The surface this nanobody covers is mostly the face of a β-sheet on a PLAT domain-containing protein from Streptomyces, where exposed valines and aromatic rings lie among polar and charged side chains.

Target sequence: MRLRSKSMLFVAASVAFLSATTITSASAATGVVLSAETTGAFGDAYVTFASRTYASKIEFRSVDTLADGHHARLRLITKRSNGVQATWPWRINYGGKGAQPEWTTSLTDKEGIAEVRLQVCRGEGDALINCVYSDWRSNGLA

Starting nanobody: QVQLQESGGGLVQAGGSLRLSCAASGSITDDDRAGWYRQAPGKQREFVAISILSKTAYAGSVKGRFTISRDNAKNTVYLQMNSLEPEDTAVYYCNVKSIFGNYWGQGTQVTVSA

Modelled complex:
Amino acid sequence: MRLRSKSMLFVAASVAFLSATTITSASAATGVVLSAETTGAFGDAYVTFASRTYASKIEFRSVDTLADGHHARLRLITKRSNGVQATWPWRINYGGKGAQPEWTTSLTDKEGIAEVRLQVCRGEGDALINCVYSDWRSNGLA
Amino acid sequence: QVQLQESGGGLVQAGGSLRLSCAASGSITDDDRAGWYRQAPGKQREFVAISILSKTAYAGSVKGRFTISRDNAKNTVYLQMNSLEPEDTAVYYCNVKSIFGNYWGQGTQVTVSA
Repeated sequence: MRLRSKSMLFVAASVAFLSATTITSASAATGVVLSAETTGAFGDAYVTFASRTYASKIEFRSVDTLADGHHARLRLITKRSNGVQATWPWRINYGGKGAQPEWTTSLTDKEGIAEVRLQVCRGEGDALINCVYSDWRSNGLA
Repeated sequence: QVQLQESGGGLVQAGGSLRLSCAASGSITDDDRAGWYRQAPGKQREFVAISILSKTAYAGSVKGRFTISRDNAKNTVYLQMNSLEPEDTAVYYCNVKSIFGNYWGQGTQVTVSA
């Protein structure tokens, strides 16, 4: 597809979508994966960045790894280039033994999103019993 | 599109072992979440094992007996199942999640007789 077909509506548009095989891969710099594990709680998140200030898709998954009446929860933590961190709303897994709810959301920080990480906790009511952070992962568009 | 095909299921006596394989039609990397799930008749599909970023997690009912592993060079995910019990009888499904999509296999039957 060498003729930049975007907006290229020239007359002979018997546009044969023969099959678009492109060598250009999707940029790995547009997305990161996060995971973390503590006793009783496992979590992961796939974060797709659309700009320096916008994560267009965040796909969370929580796993409750103990059948003991406690819950698992997770949230995203973001960091700006100046080091300021923000915490975002908890996603709480009340499903019990082996439950694996998923959530999809997005996130905007007008001051920028330089890095993200996941916090995973085991909890009881409002109390957090065990918590862990994933490694920080960078926004490739920051 | 990634297609997943499970194999290695079958009938086994309690206490026995099976190794499930999940062949992917595309590349699998450590950033891709690999998982095994199972569904017994009349029950909801349940989590068995996950592997992502060199981390693993297991359902409590299988921890210590089952091991998830992967061979990214062969685009294959494995589940080693030891000390099998009748309660492990189910259809086992492979799952791979990437930044691009969430893919499921068709399942393989595991039957554990008393």

All structures and outcomes here are computed rather than measured, with each change in binding reflecting how a predictive model rates that variant's interface. Numbering runs sequentially along each chain, not by an antibody scheme.

In the starting model, CDR2 lies across target Val33 and Phe42, while all three CDRs meet at target Tyr46. Binder Arg33 and Lys97 form salt bridges with target Asp44 and Glu59, respectively, and framework residues Tyr37 and Phe47 reach target Gln100.

## Mutant 1: position 99

The CDR3 mutation p.Ile99Phe is favored by the calculation over the starting design. Isoleucine rests against target Gly31 and Tyr46, and phenylalanine keeps both while also reaching target Val32 and Val33. The broader ring probably covers this nonpolar patch more fully, although binder Arg33 stops packing against target Tyr46. This mutant becomes the running best.

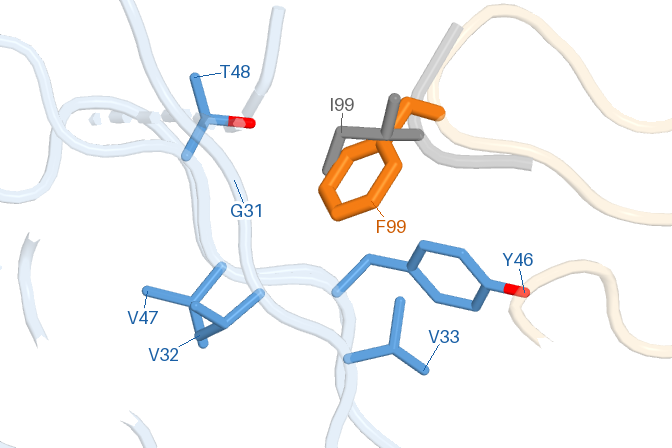
The p.Ile99Phe site, with the old side chain in gray, the new one in orange, and target residues including Gly31, Val32, Val33 and Tyr46 in blue. Each close-up shows one of several predicted models, with close polar atoms joined by dashes; the text goes by what most predictions agree on, which may be fewer bonds.

## Mutant 2: position 56

In CDR2, p.Thr56Asn leaves the prediction essentially unchanged and is not kept. Threonine only grazes target Glu37 and Phe42, and asparagine grazes Glu37 alone. Exchanging small polar residues at the rim seems to matter little.

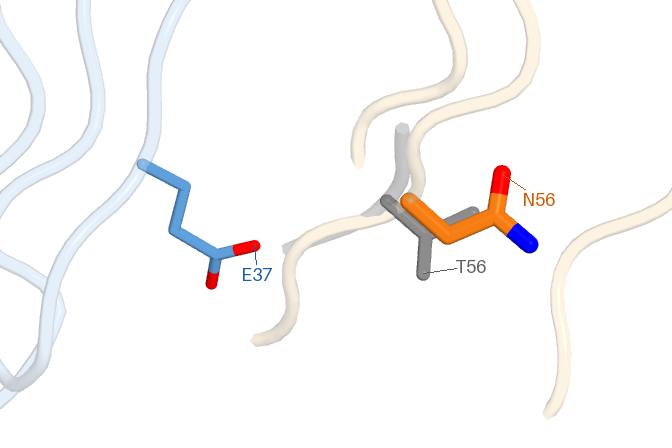
Binder mutation p.Thr56Asn beside target Glu37.

## Mutant 3: position 56 again

The calculation is indifferent to p.Thr56Ile, so threonine stays. Isoleucine makes the same glancing contacts with target Glu37 and Phe42, presumably burying too little of its extra hydrocarbon to help.

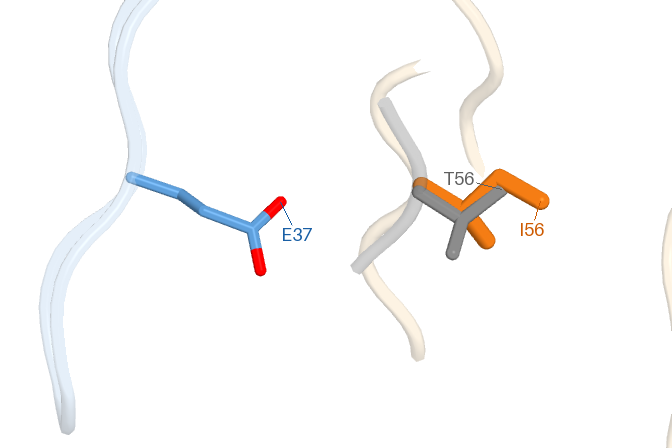
The p.Thr56Ile site with target Glu37.

## Mutant 4: position 100

With p.Phe100Asp in CDR3, the design comes out about level with the running best and is set aside. The ring only brushes target Met1, and aspartate finds no lasting partner. Tolerance of so drastic a chemical change suggests a peripheral position.

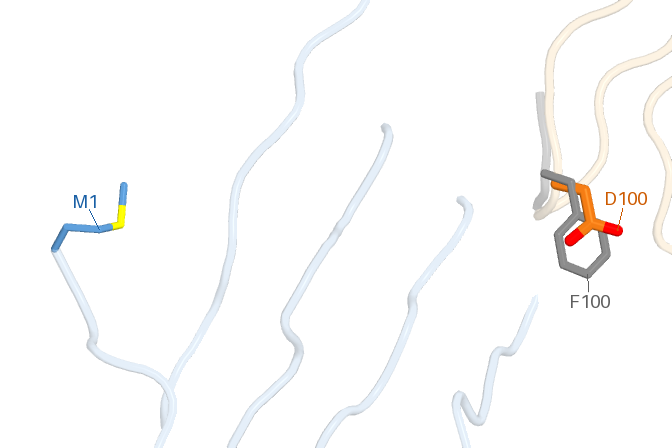
Binder mutation p.Phe100Asp and target Met1.

## Mutant 5: position 52

The calculation favors p.Ile52Leu in CDR2, which joins Phe99 in the running best. Isoleucine contacts target Val33, Phe42, Asp44 and Tyr46. Leucine keeps Val33 and Asp44, leaves both aromatic rings and picks up target Ser35. Since the two side chains are isomers, a better fit in shape is plausible, though the contacts alone do not explain the gain.

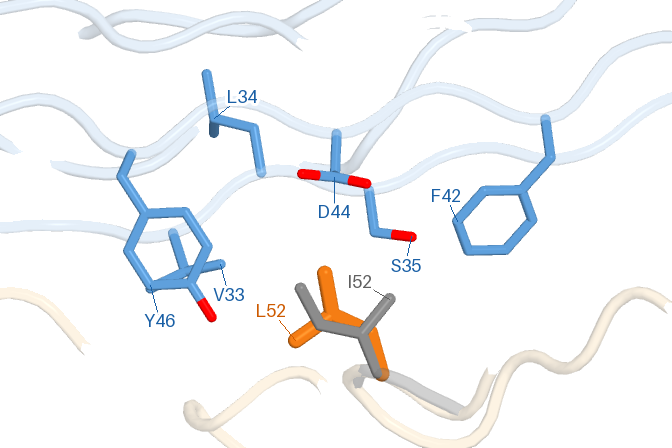
The p.Ile52Leu site among target Val33, Ser35, Phe42, Asp44 and Tyr46, with the old binder laid onto the new pose.

## Mutant 6: position 56 alongside Leu52

Repeating p.Thr56Ile on the new background makes no appreciable difference, and the running best stands. Either residue merely skims target Glu37 and Phe42, so the change at binder position 52 has not drawn this one into the interface.

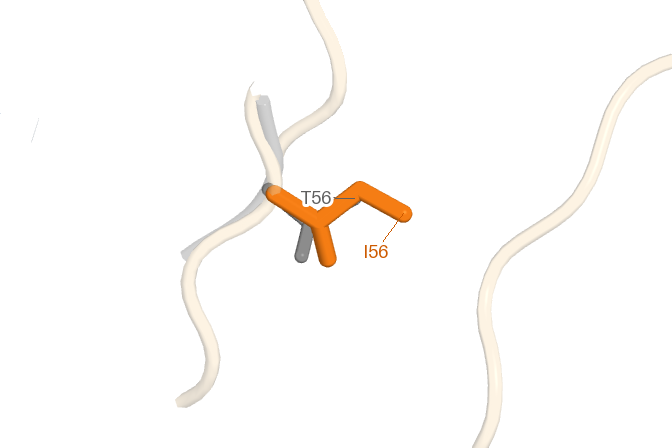
A close-up of p.Thr56Ile, with no target residue near enough to draw.

## Mutant 7: positions 31, 54 and 100

The combination p.Asp31Leu + p.Ser54Asp + p.Phe100Asp, one mutation in each CDR, is disfavored and dropped. Binder Asp31 lies against target Val33 and makes a backbone hydrogen bond with target Tyr46, whereas Leu31 holds neither contact. Positions 54 and 100 have no stable partner before or after.

Elsewhere, binder Leu53 loses target Val33 and Leu34, binder Asp32 gains target Tyr46, and framework Phe47 trades target Gln100 for Gly98. Looser hydrophobic packing around target Val33 may be the cost, but no single mutation can be blamed.

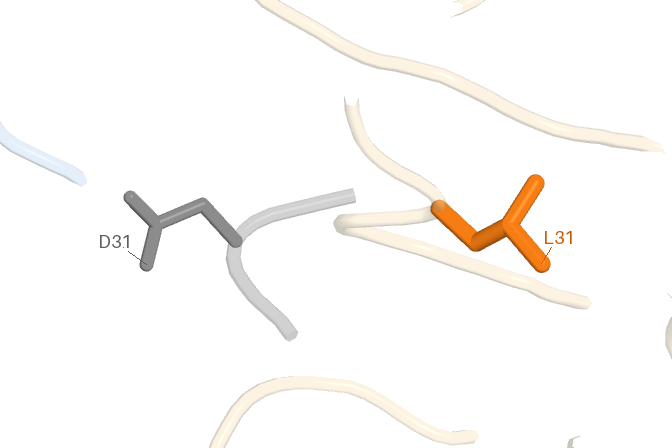
The p.Asp31Leu site, with the old binder superposed on the new pose and no target residue close enough to show.

## Mutant 8: positions 31, 52 and 56

Together, p.Asp31Ile + p.Leu52Val + p.Thr56Ile are favored by the calculation, and all three enter the running best. Val52 gives up target Val33 but sits against Ser35, Phe42 and Asp44, adding a backbone hydrogen bond with Ser35. A shorter side chain may let CDR2 settle closer to that strand.

Ile31 loses the contacts aspartate makes, while neighboring binder Asp32 takes up target Val33. Ile56 remains marginal. Valine is a tempting explanation, but no mutant isolates it.

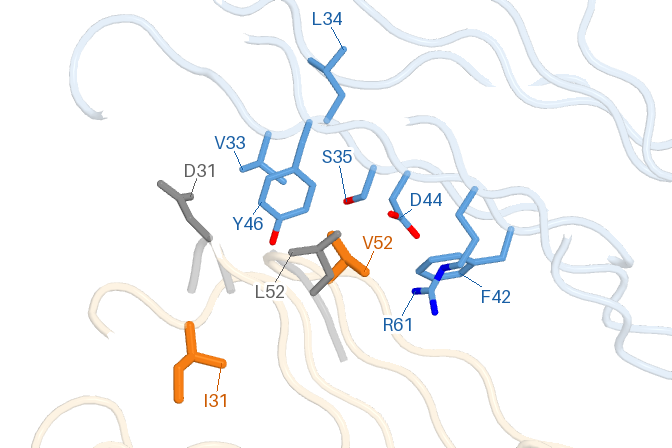
Mutations p.Leu52Val and p.Asp31Ile with target residues including Val33, Ser35, Phe42, Asp44 and Tyr46.

## Mutant 9: positions 55, 99 and 103

For p.Lys55Asn + p.Phe99Ile + p.Tyr103Leu, the result is a strongly disfavored design, which is discarded. In CDR2, Lys55 leans on target Ser35 and Phe42, while Asn55 hydrogen-bonds to Ser35 and touches Ala36, Glu37 and Phe42. In CDR3, however, Ile99 loses the target stretch from Gly31 to Val33 and scarcely reaches Tyr46. Position 103 has no lasting contact either way.

The pose shifts, breaking binder Arg33's salt bridge to target Glu102 and binder Tyr37's hydrogen bond to target Gln100. Losing the ring at 99 plausibly contributes, though the three effects are entangled.

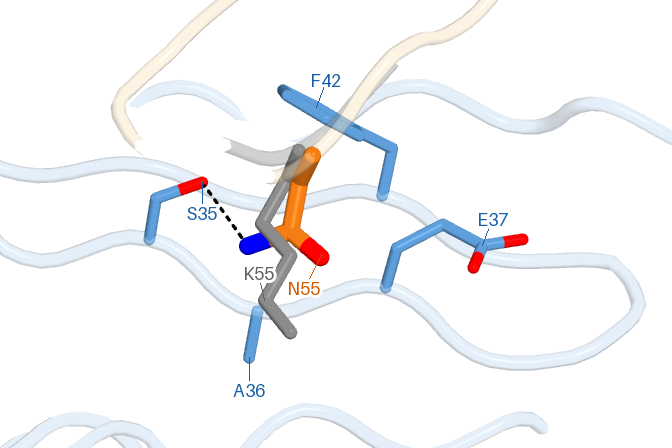
The p.Lys55Asn site with target Ser35, Ala36, Glu37 and Phe42.

## Mutant 10: position 100 again

On this background, p.Phe100Asp is neither favored nor disfavored, and phenylalanine stays. The ring now rests on target Ala28, a helical residue outside the sheet. Aspartate gives up that contact, which appears dispensable.

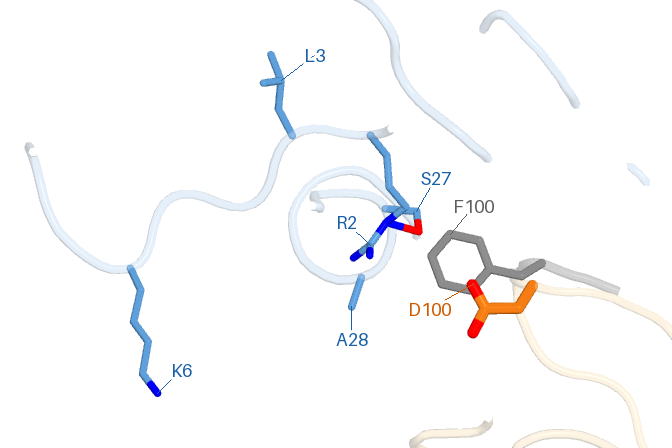
Binder mutation p.Phe100Asp near target Arg2, Leu3, Lys6, Ser27 and Ala28.

## Mutant 11: positions 50, 53 and 57

The CDR2 set p.Ile50Leu + p.Leu53Arg + p.Ala57Leu is heavily disfavored and goes no further. Position 50 keeps target Phe42 but loses Val63. Arg53 replaces leucine's packing against target Val33 and Leu34 with a hydrogen bond to Ser35, and Leu57 adds target Glu37 to alanine's contact with Phe42.

The binder also moves: its Arg33 loses both packing and a backbone hydrogen bond with target Tyr46, and its Asp32 swings from target Val33 to Tyr46. Charge on a nonpolar patch, extra bulk beside target Phe42, or both could be responsible.

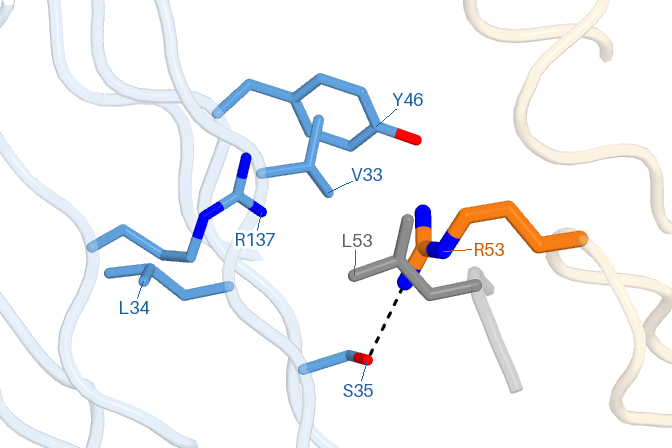
The p.Leu53Arg site with target Val33, Leu34, Ser35, Tyr46 and Arg137.

## Mutant 12: position 27

Introducing p.Ser27Ile in CDR1 hardly moves the prediction, so it is not adopted. Neither residue holds a contact with the target, leaving the added hydrophobic surface nothing obvious to cover.

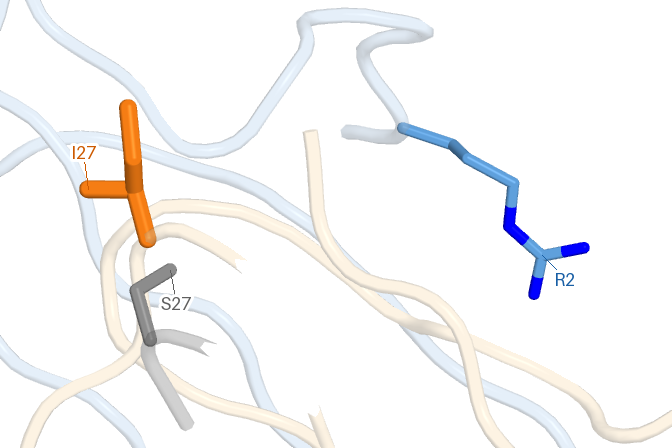
Binder mutation p.Ser27Ile and target Arg2.

## Mutant 13: position 99 again

On its own, the reversion p.Phe99Ile is disfavored by the calculation, and Phe99 is retained. Isoleucine keeps target Tyr46 but loses Gly31, Val32 and Val33. In the shifted pose, binder Asp32 leaves target Val33, and binder Arg33 abandons target Tyr46 for Val33 and Glu59. This mirrors the first mutant and suggests that the ring helps hold the whole binder in register.

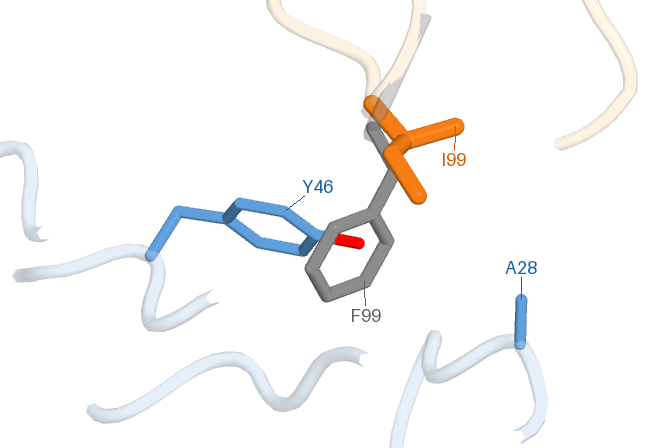
The p.Phe99Ile site with target Ala28 and Tyr46, with the old binder overlaid on the new pose.

## Mutant 14: position 27 again

The mutation p.Ser27Gln roughly ties with the running best, which keeps its serine. Glutamine is longer and can form hydrogen bonds, but like serine it finds no steady partner on the target.

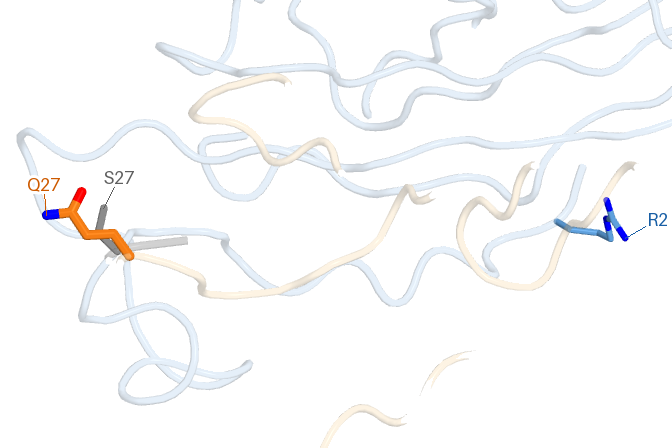
Binder mutation p.Ser27Gln with target Arg2.

## Mutant 15: positions 32, 98 and 100

Combining p.Asp32Asn + p.Ser98Asn + p.Phe100Gly has no clear computed effect, and none is kept. In CDR1, position 32 lets go of target Val33. In CDR3, position 98 still just brushes target Tyr46, and glycine loses target Ala28. Binder Arg33's backbone hydrogen bond with target Tyr46 and binder Leu53's contact with target Leu34 also disappear. The contacts do not explain why these losses are tolerated.

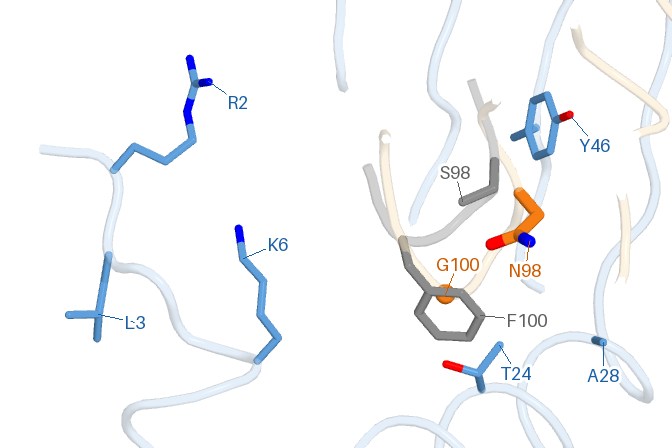
Mutations p.Phe100Gly and p.Ser98Asn with target residues including Thr24, Ala28 and Tyr46.

## What the target wants

The overall best is mutant 8, carrying p.Asp31Ile + p.Ile52Val + p.Thr56Ile + p.Ile99Phe relative to the start. The calculation strongly favors it over the starting design, and its interface is predicted with confidence.

Final sequence: QVQLQESGGGLVQAGGSLRLSCAASGSITDIDRAGWYRQAPGKQREFVAISVLSKIAYAGSVKGRFTISRDNAKNTVYLQMNSLEPEDTAVYYCNVKSFFGNYWGQGTQVTVSA

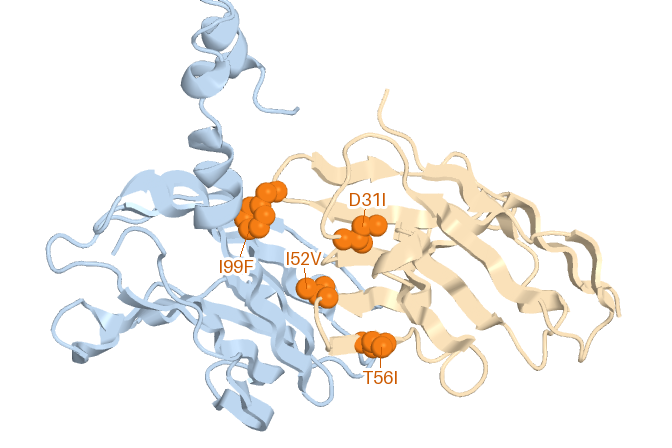
The final complex, with the target in pale blue, the binder in pale orange and side chains that differ from the start as orange spheres.

The predictions most clearly favor phenylalanine over isoleucine at binder position 99, where the ring spans target Gly31 to Val33 and Tyr46. At position 52 they favor an aliphatic residue that reaches target Ser35: leucine on its own, or valine as part of a combination.

The best model also keeps binder Leu53 on target Val33 and Leu34, and binder Ile50, Lys55 and Ala57 around target Phe42. Binder Arg33 and Lys97 supply positive charges for the target's acidic residues, and framework aromatics Tyr37 and Phe47 extend the footprint, though no mutant tests these four.

Binder positions 27, 56 and 100 accept the substitutions tried with little predicted effect. The calculation argues against removing the ring at 99 and, less certainly, against combinations that pull Leu53 off its nonpolar patch or add charge and bulk to CDR2, even when they bring new hydrogen bonds.